Designing a Minibinder Against a Methanosarcinales NAD/GMP Synthase Domain Protein

A protein surface that mixes greasy and charged groups poses a problem of sorting: a binder has to shield the hydrocarbon from water while leaving each polar group either solvated or paired. The site considered here, on an NAD/GMP synthase domain-containing protein from Methanosarcinales, was such a surface, and the binder was a helical miniprotein of 87 residues. Nothing was measured in a laboratory; every structure and every verdict on a swap came from computation.

Target sequence: MTLVDLVERLEGLLADTGGVVVAFSGGVDSTLLAYLSLKVLGERAVAVTANLSSLAPGGLGVARQVACELGIRHRVVDYDELSEYGVAENGRDRCYYCKKGLFRRLRVVAGDFGFDVIVDGTSSSDLEEWRPGYRAALEAGVLMPYVECGVGREEIRAISRGFGLPGNEGLHAMCLSTRFPYGQRITVEGIRRVGLAEEYLRGLGLDELRVRDHGGIARIEVDPKEFGVIIDRSSDVSDHLRALGFRYVTLDLDGFRSGSMDL

Starting binder sequence: MEFLDEEELRNLSPKELIDYMEERLIYHYGIAKNRKLRKVYKRLFRLASEYIEKAREGEADEEDVRRYARVFAELDKAFERASREAQ

The site brought together two distant stretches of the target chain. The first supplied Thr2 in a loop, followed by helical Leu3, Val4, Asp5, Val7, Glu8 and Glu11. The second supplied Ala158, Ile159, Arg161, Gly162 and Phe163, also helical. The starting binder met them mainly with Glu22, Glu23, Ile26, Tyr27 and Tyr29 of its second helix, together with Phe45 of its third helix and its N-terminal Met1. All swaps were in the binder, and each mutant was compared with the parent sequence, meaning the best design up to that point.

1. The mutant carrying I26A and Y29F ranked far lower than the starting design, and no reliable bound structure emerged. Binder Ile26 had rested against the target's Leu3, Val4, Ile159, Gly162 and Phe163. Binder Tyr29 had lain along Val4, Val7, Glu8, Glu11 and Phe163, forming a hydrogen bond to Glu11. Alanine would remove much of the nonpolar bulk at one position and phenylalanine the hydroxyl at the other. Either loss could have been responsible, and both swaps were discarded.

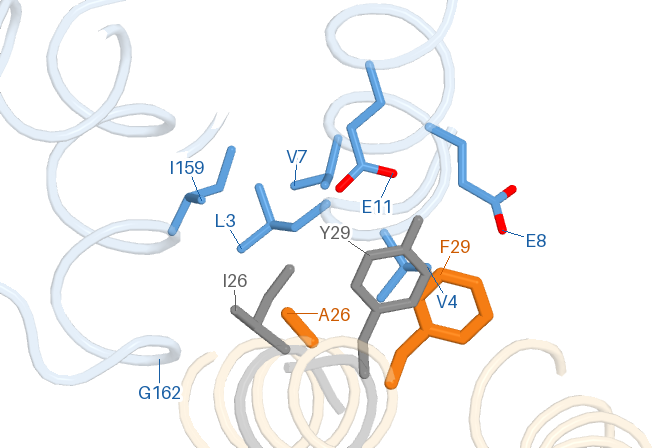
I26A and Y29F laid onto the parent's pose near target Leu3, Val4, Glu11 and Ile159, with old side chains in gray, new ones in orange and target residues in blue. Here and below, any dashes link polar atoms that lie close in one sampled model; the description keeps to bonds found in a majority of the models.

2. Together, I26V and F45Y were expected to enhance affinity. Binder Val26 gave up contact with target Val4 but still met Leu3, Ile159, Gly162 and Phe163, so a shorter branched side chain could serve this patch. In the third helix, Phe45 had leaned on target Thr2 and Val4, whereas Tyr45 stayed against Thr2 and formed hydrogen bonds to Thr2 and Asp5. Giving those polar residues a partner was a plausible source of the gain, although neither swap was tested alone. This mutant became the parent sequence.

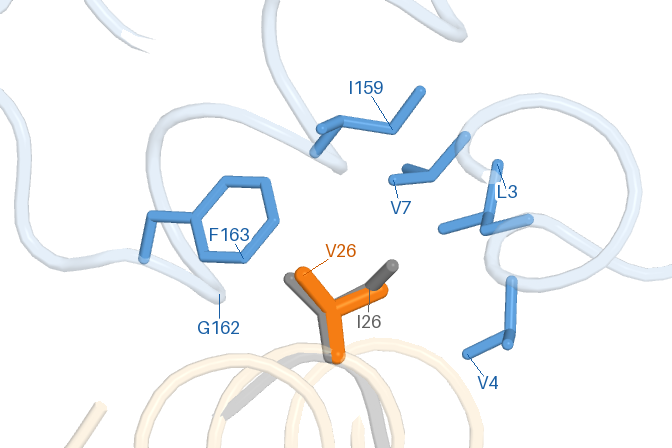
I26V beside target Leu3, Val4, Val7, Ile159, Gly162 and Phe163.

3. With E23D and Y29S, the design came out far behind in the prediction and could not be placed on the target with confidence. Binder Glu23 had touched target Ala158 and Arg161 and formed a salt bridge with the arginine; aspartate kept the charge but shortened the reach. Serine kept a hydroxyl at position 29, but without the ring it probably could neither cover the target's valines nor reach Glu11. The parent sequence was retained.

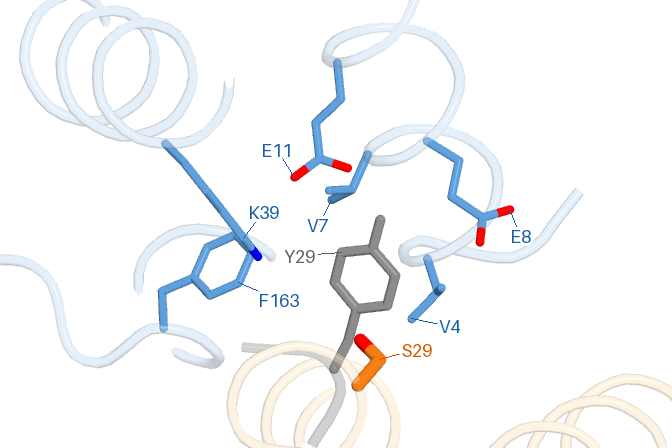
Y29S laid onto the parent's pose, facing target Val4, Val7, Glu8, Glu11 and Phe163.

4. The single swap V26L was expected to reduce affinity sharply, leaving no trustworthy model of the complex. Binder Val26 had fitted against target Leu3, Ile159, Gly162 and Phe163. Size alone was an unlikely explanation, since leucine is an isomer of the isoleucine that had been accommodated there. Valine and isoleucine branch at the beta carbon, next to the backbone, while leucine branches one carbon farther out, which suggested that the patch was selective for shape. Valine stayed.

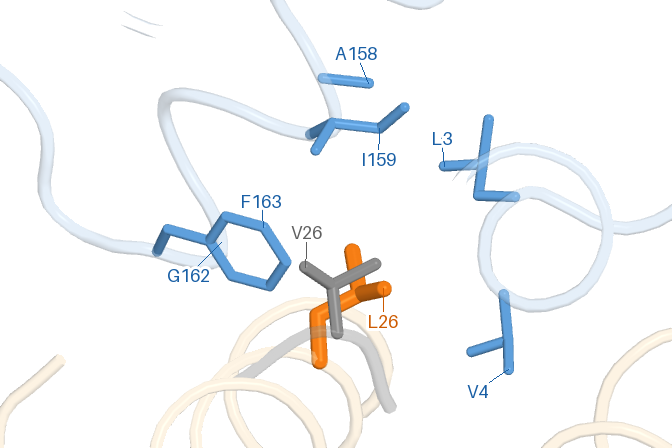
V26L among target Leu3, Val4, Ala158, Ile159, Gly162 and Phe163.

5. Y41F, in the binder's third helix, ranked higher than the parent sequence. The ring lay against target Val4 both before and after, so the contacts did not account for the gain. One possibility was that a hydroxyl with no partner on the target had been a burden beside a nonpolar residue. As the only change, Y41F could take the credit, and it was carried forward.

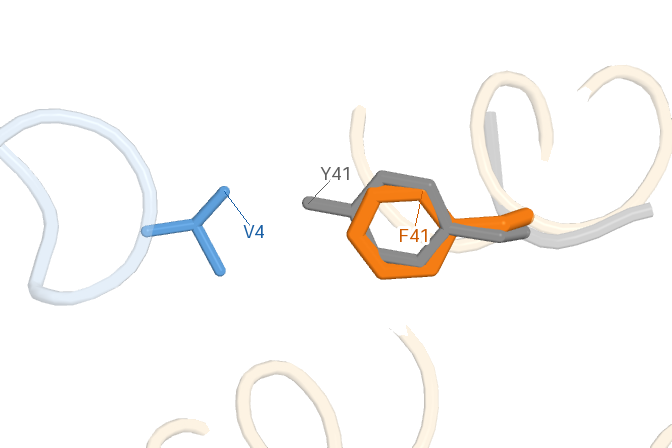
Y41F next to target Val4.

6. A mutant combining E22I and Y29K was expected to be a much weaker binder, and its position on the target was uncertain. Binder Glu22 had touched target Leu3 and formed a hydrogen bond to its backbone, a bond that an isoleucine side chain cannot make. Lys29 might in principle have paired with target Glu8 or Glu11, but a flexible charged chain is a poor substitute for a ring lying over Val4, Val7 and Phe163. Neither swap was kept.

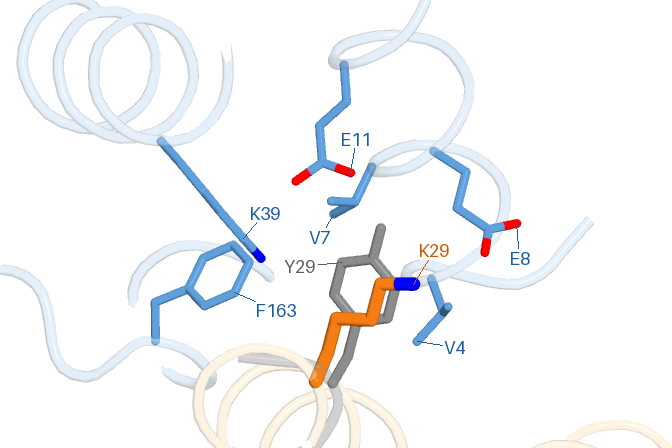
Y29K laid onto the parent's pose near target Val4, Val7, Glu8, Glu11 and Phe163.

7. Pairing Y27A with Y29F put the design far behind in the prediction, with no dependable binding mode. In the parent sequence, binder Tyr27 only grazed target Gly162, whereas Tyr29 made broad contact and held the hydrogen bond to Glu11. Suspicion therefore fell on the missing hydroxyl, particularly as Y29F had also appeared in mutant 1. Tyr27 could have mattered in less direct ways, however, and both tyrosines were retained.

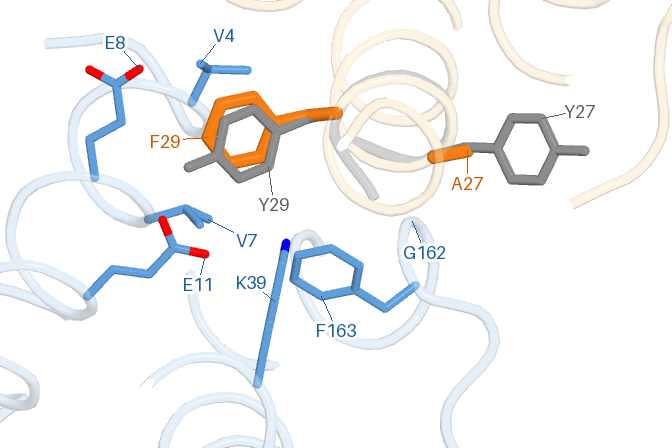
Y27A and Y29F with target Val4, Val7, Glu8, Glu11, Gly162 and Phe163.

8. Y29M on its own ranked far lower. Binder Met29 still reached target Val4 and Val7, but the contacts with Glu8, Glu11 and Phe163 disappeared, along with the hydrogen bond to Glu11. Small adjustments elsewhere, including backbone hydrogen bonds from binder Met1 to target Arg161 and from binder Tyr27 to target Gly162, did not compensate. The comparison suggested that hydrophobicity was not enough at position 29, where tyrosine offered both a broad ring and a polar tip. The parent sequence stood.

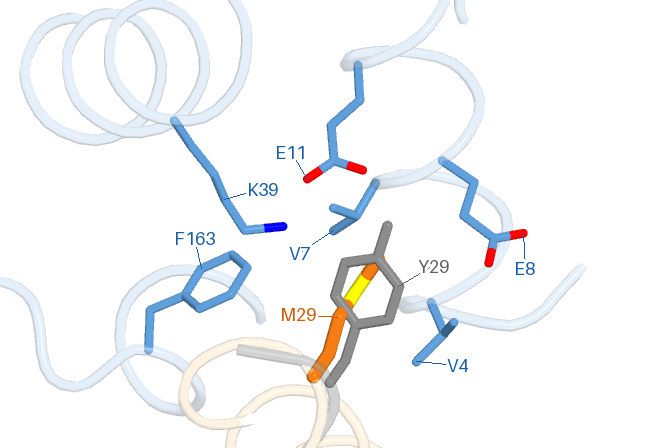
Y29M facing target Val4, Val7, Glu8, Glu11 and Phe163.

9. E23K and G30Y were together expected to reduce affinity greatly, and the prediction found no convincing complex. The first swap replaced the binder's salt-bridge partner for target Arg161 with a like charge. The second put a large ring where binder Gly30 had lightly brushed target Lys39 and Phe163. Repulsion, crowding or both could have been at work, and the mutant was dropped.

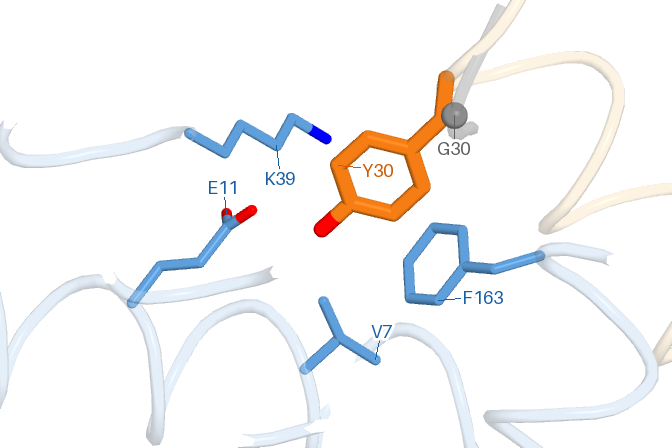
G30Y laid onto the parent's pose near target Val7, Glu11, Lys39 and Phe163.

10. The Y27W and Y29E mutant came out far behind, without a well-defined place on the target. Tryptophan enlarged a binder residue that had only skimmed target Gly162. Glutamate removed the ring at position 29 and would have brought a negative charge toward target Glu8 and Glu11. That was the more evident chemical mismatch, though the two effects could not be separated. The parent sequence was unchanged.

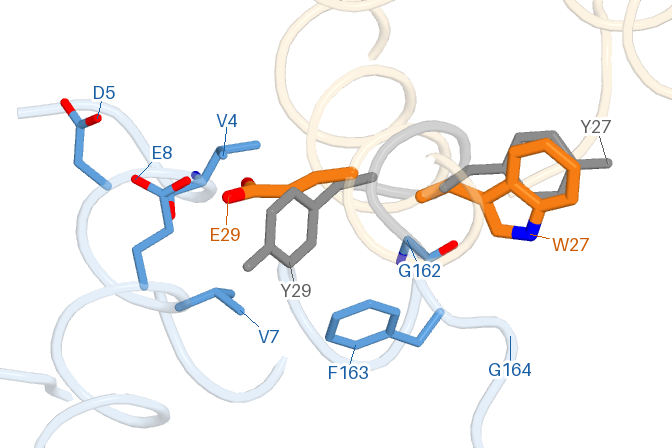
Y27W and Y29E laid onto the parent's pose near target Val4, Val7, Glu8, Gly162 and Phe163.

11. With E22N and R56K, the design was expected to be a stronger binder. Binder Asn22 preserved both the contact with target Leu3 and the hydrogen bond to its backbone, using a shorter, uncharged side chain. In the third helix, Arg56 had made no consistent contact, while Lys56 just reached target Met1. Binder Tyr45 also settled against target Asp5. A compact amide may have made the backbone bond at less cost, but the gain belonged to the pair, and both swaps entered the parent sequence.

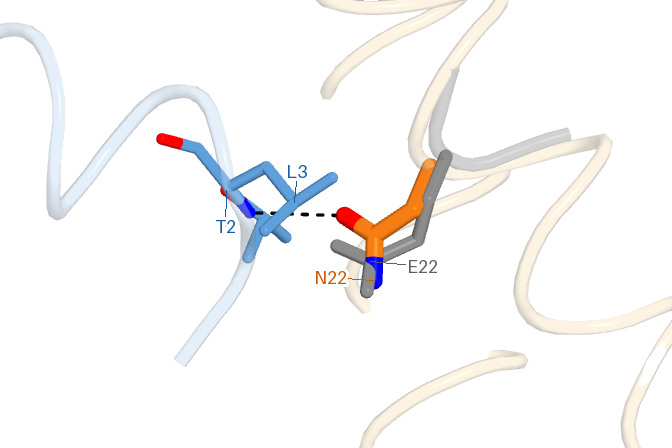
E22N beside target Thr2 and Leu3.

12. E23V and E57K came out ahead in the prediction. Binder Val23 still lay against target Ala158 and Arg161, though the salt bridge was gone, and binder Met1 lost its contact with target Gly162. Position 57, in the third helix, had no lasting contact with the target as either glutamate or lysine. The salt bridge was thus dispensable in this setting, perhaps because valine suited the alanine and the hydrocarbon stem of the arginine. An indirect effect of Lys57 remained possible, and both swaps were kept.

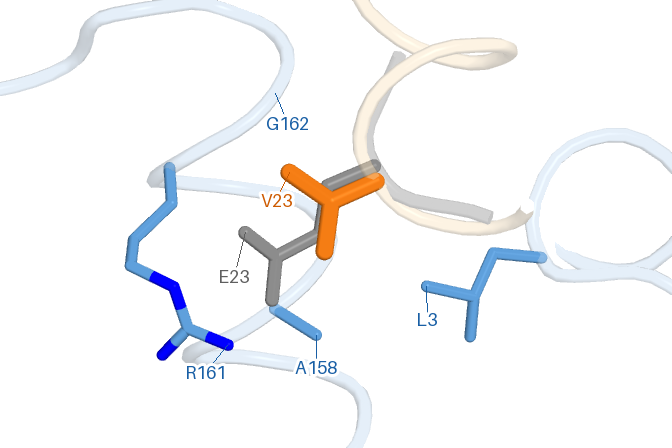
E23V near target Leu3, Ala158, Arg161 and Gly162.

13. The mutant bearing V26D and K56V ranked far lower and yielded no credible bound structure. Aspartate would have pressed a charge into the nonpolar patch of target Leu3, Ile159, Gly162 and Phe163, where shedding its water would be costly. That seemed a likelier cause than the loss of binder Lys56, which had only a glancing contact with target Met1. Both swaps were rejected.

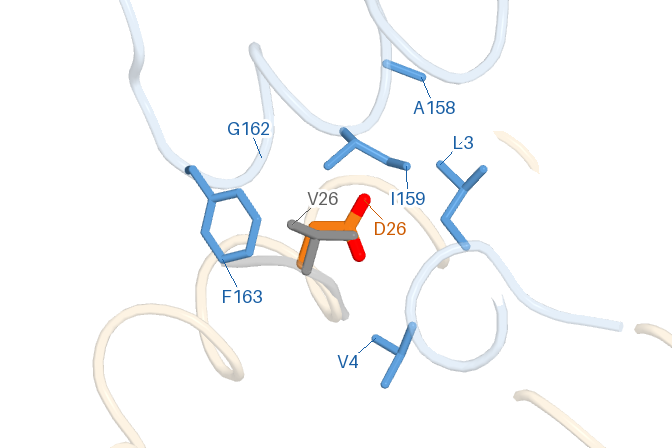
V26D laid onto the parent's pose among target Leu3, Val4, Ile159, Gly162 and Phe163.

14. L25M with Y27M was expected to give a far weaker binder. Binder Leu25 had lightly touched target Thr2 and Val4, and Met25 brushed only Val4. Met27 kept the backbone hydrogen bond to target Gly162 and added some packing against it. These modest differences did not explain so large a drop, although the original side chains may have helped to support the binder's own fold. The parent sequence was kept.

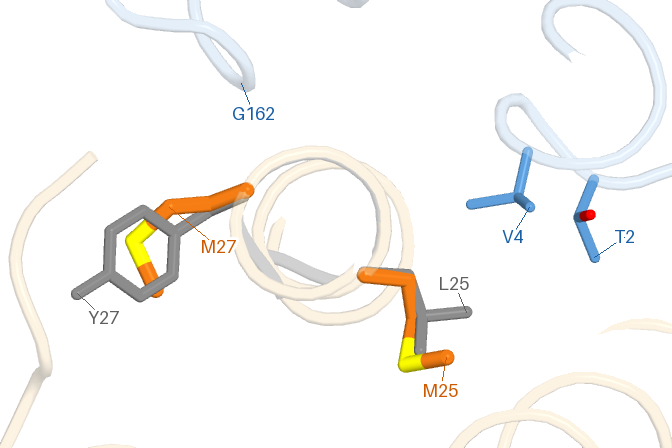
L25M and Y27M with target Thr2, Val4 and Gly162.

15. Combining L25V and V26A left the design far behind in the prediction, with no secure placement on the target. Both swaps trimmed nonpolar side chains of the binder, one at the fringe near target Thr2 and Val4, the other against Leu3, Ile159, Gly162 and Phe163. As in mutant 1, alanine was probably too small at position 26, though it was again accompanied by another change. Neither swap was adopted.

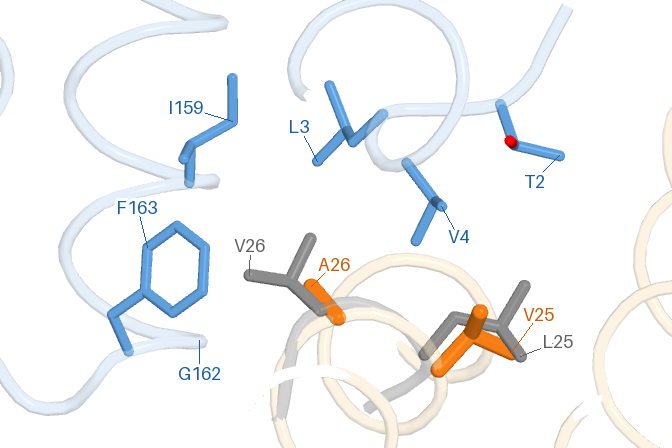
L25V and V26A laid onto the parent's pose near target Thr2, Leu3, Val4, Ile159 and Phe163.

16. N22Q and K56L ranked lower than the parent sequence. Binder Gln22 kept the hydrogen bond to the backbone of target Leu3 and also touched Thr2, while Leu56, like the lysine, scarcely met target Met1. Nearby, binder Tyr45 gained a hydrogen bond to target Thr2 but lost its packing on Thr2 and Asp5. Binder Ile52 came against Thr2, and binder Glu53 approached the like charge of Asp5. The lost packing and possible repulsion may have outweighed the new contacts, and the swaps were not kept.

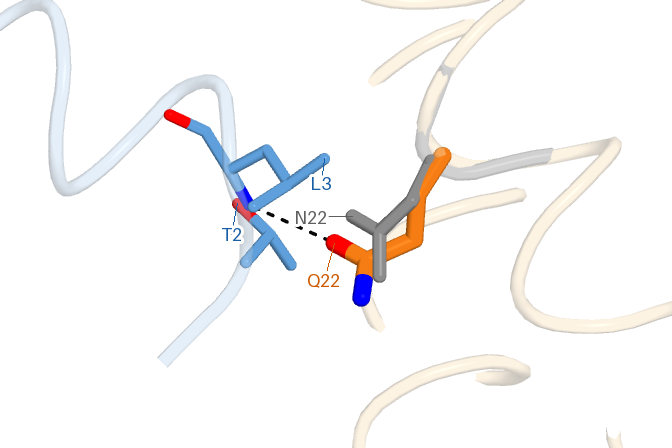
N22Q beside target Thr2 and Leu3.

The best design overall was mutant 12, which carried E22N, E23V, I26V, Y41F, F45Y, R56K and E57K. It ranked far higher than the starting design, and its interface was predicted with confidence.

Final binder sequence: MEFLDEEELRNLSPKELIDYMNVRLVYHYGIAKNRKLRKVFKRLYRLASEYIEKAKKGEADEEDVRRYARVFAELDKAFERASREAQ

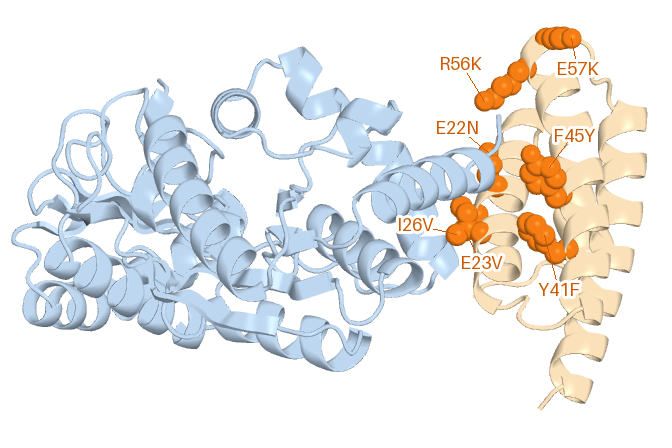
The final complex, with the target in pale blue, the binder in pale orange and side chains that differ from the start as orange spheres.

For this target, the predictions favored an interface built around binder positions 26 and 29. Position 26 called for a beta-branched nonpolar side chain, valine or isoleucine, against target Leu3, Ile159, Gly162 and Phe163. Position 29 called for tyrosine, with its ring over target Val4, Val7 and Phe163 and a hydrogen bond to Glu11. Around these, on evidence mostly from paired swaps, the favored binder residues were a short amide at 22 for the target's Leu3 backbone, valine at 23 against Ala158 and Arg161, phenylalanine at 41 against Val4, and tyrosine at 45 beside Thr2 and Asp5.

The clearest things to avoid were leucine at position 26 and methionine at 29, each of which was strongly disfavored by itself. Double mutants also argued against alanine or aspartate at 26, any other tested replacement of Tyr29, and lysine at 23 combined with bulk at 30. Binder Leu25 and Tyr27 were best left alone, since every mutant that altered either ranked far lower despite their limited contact with the target.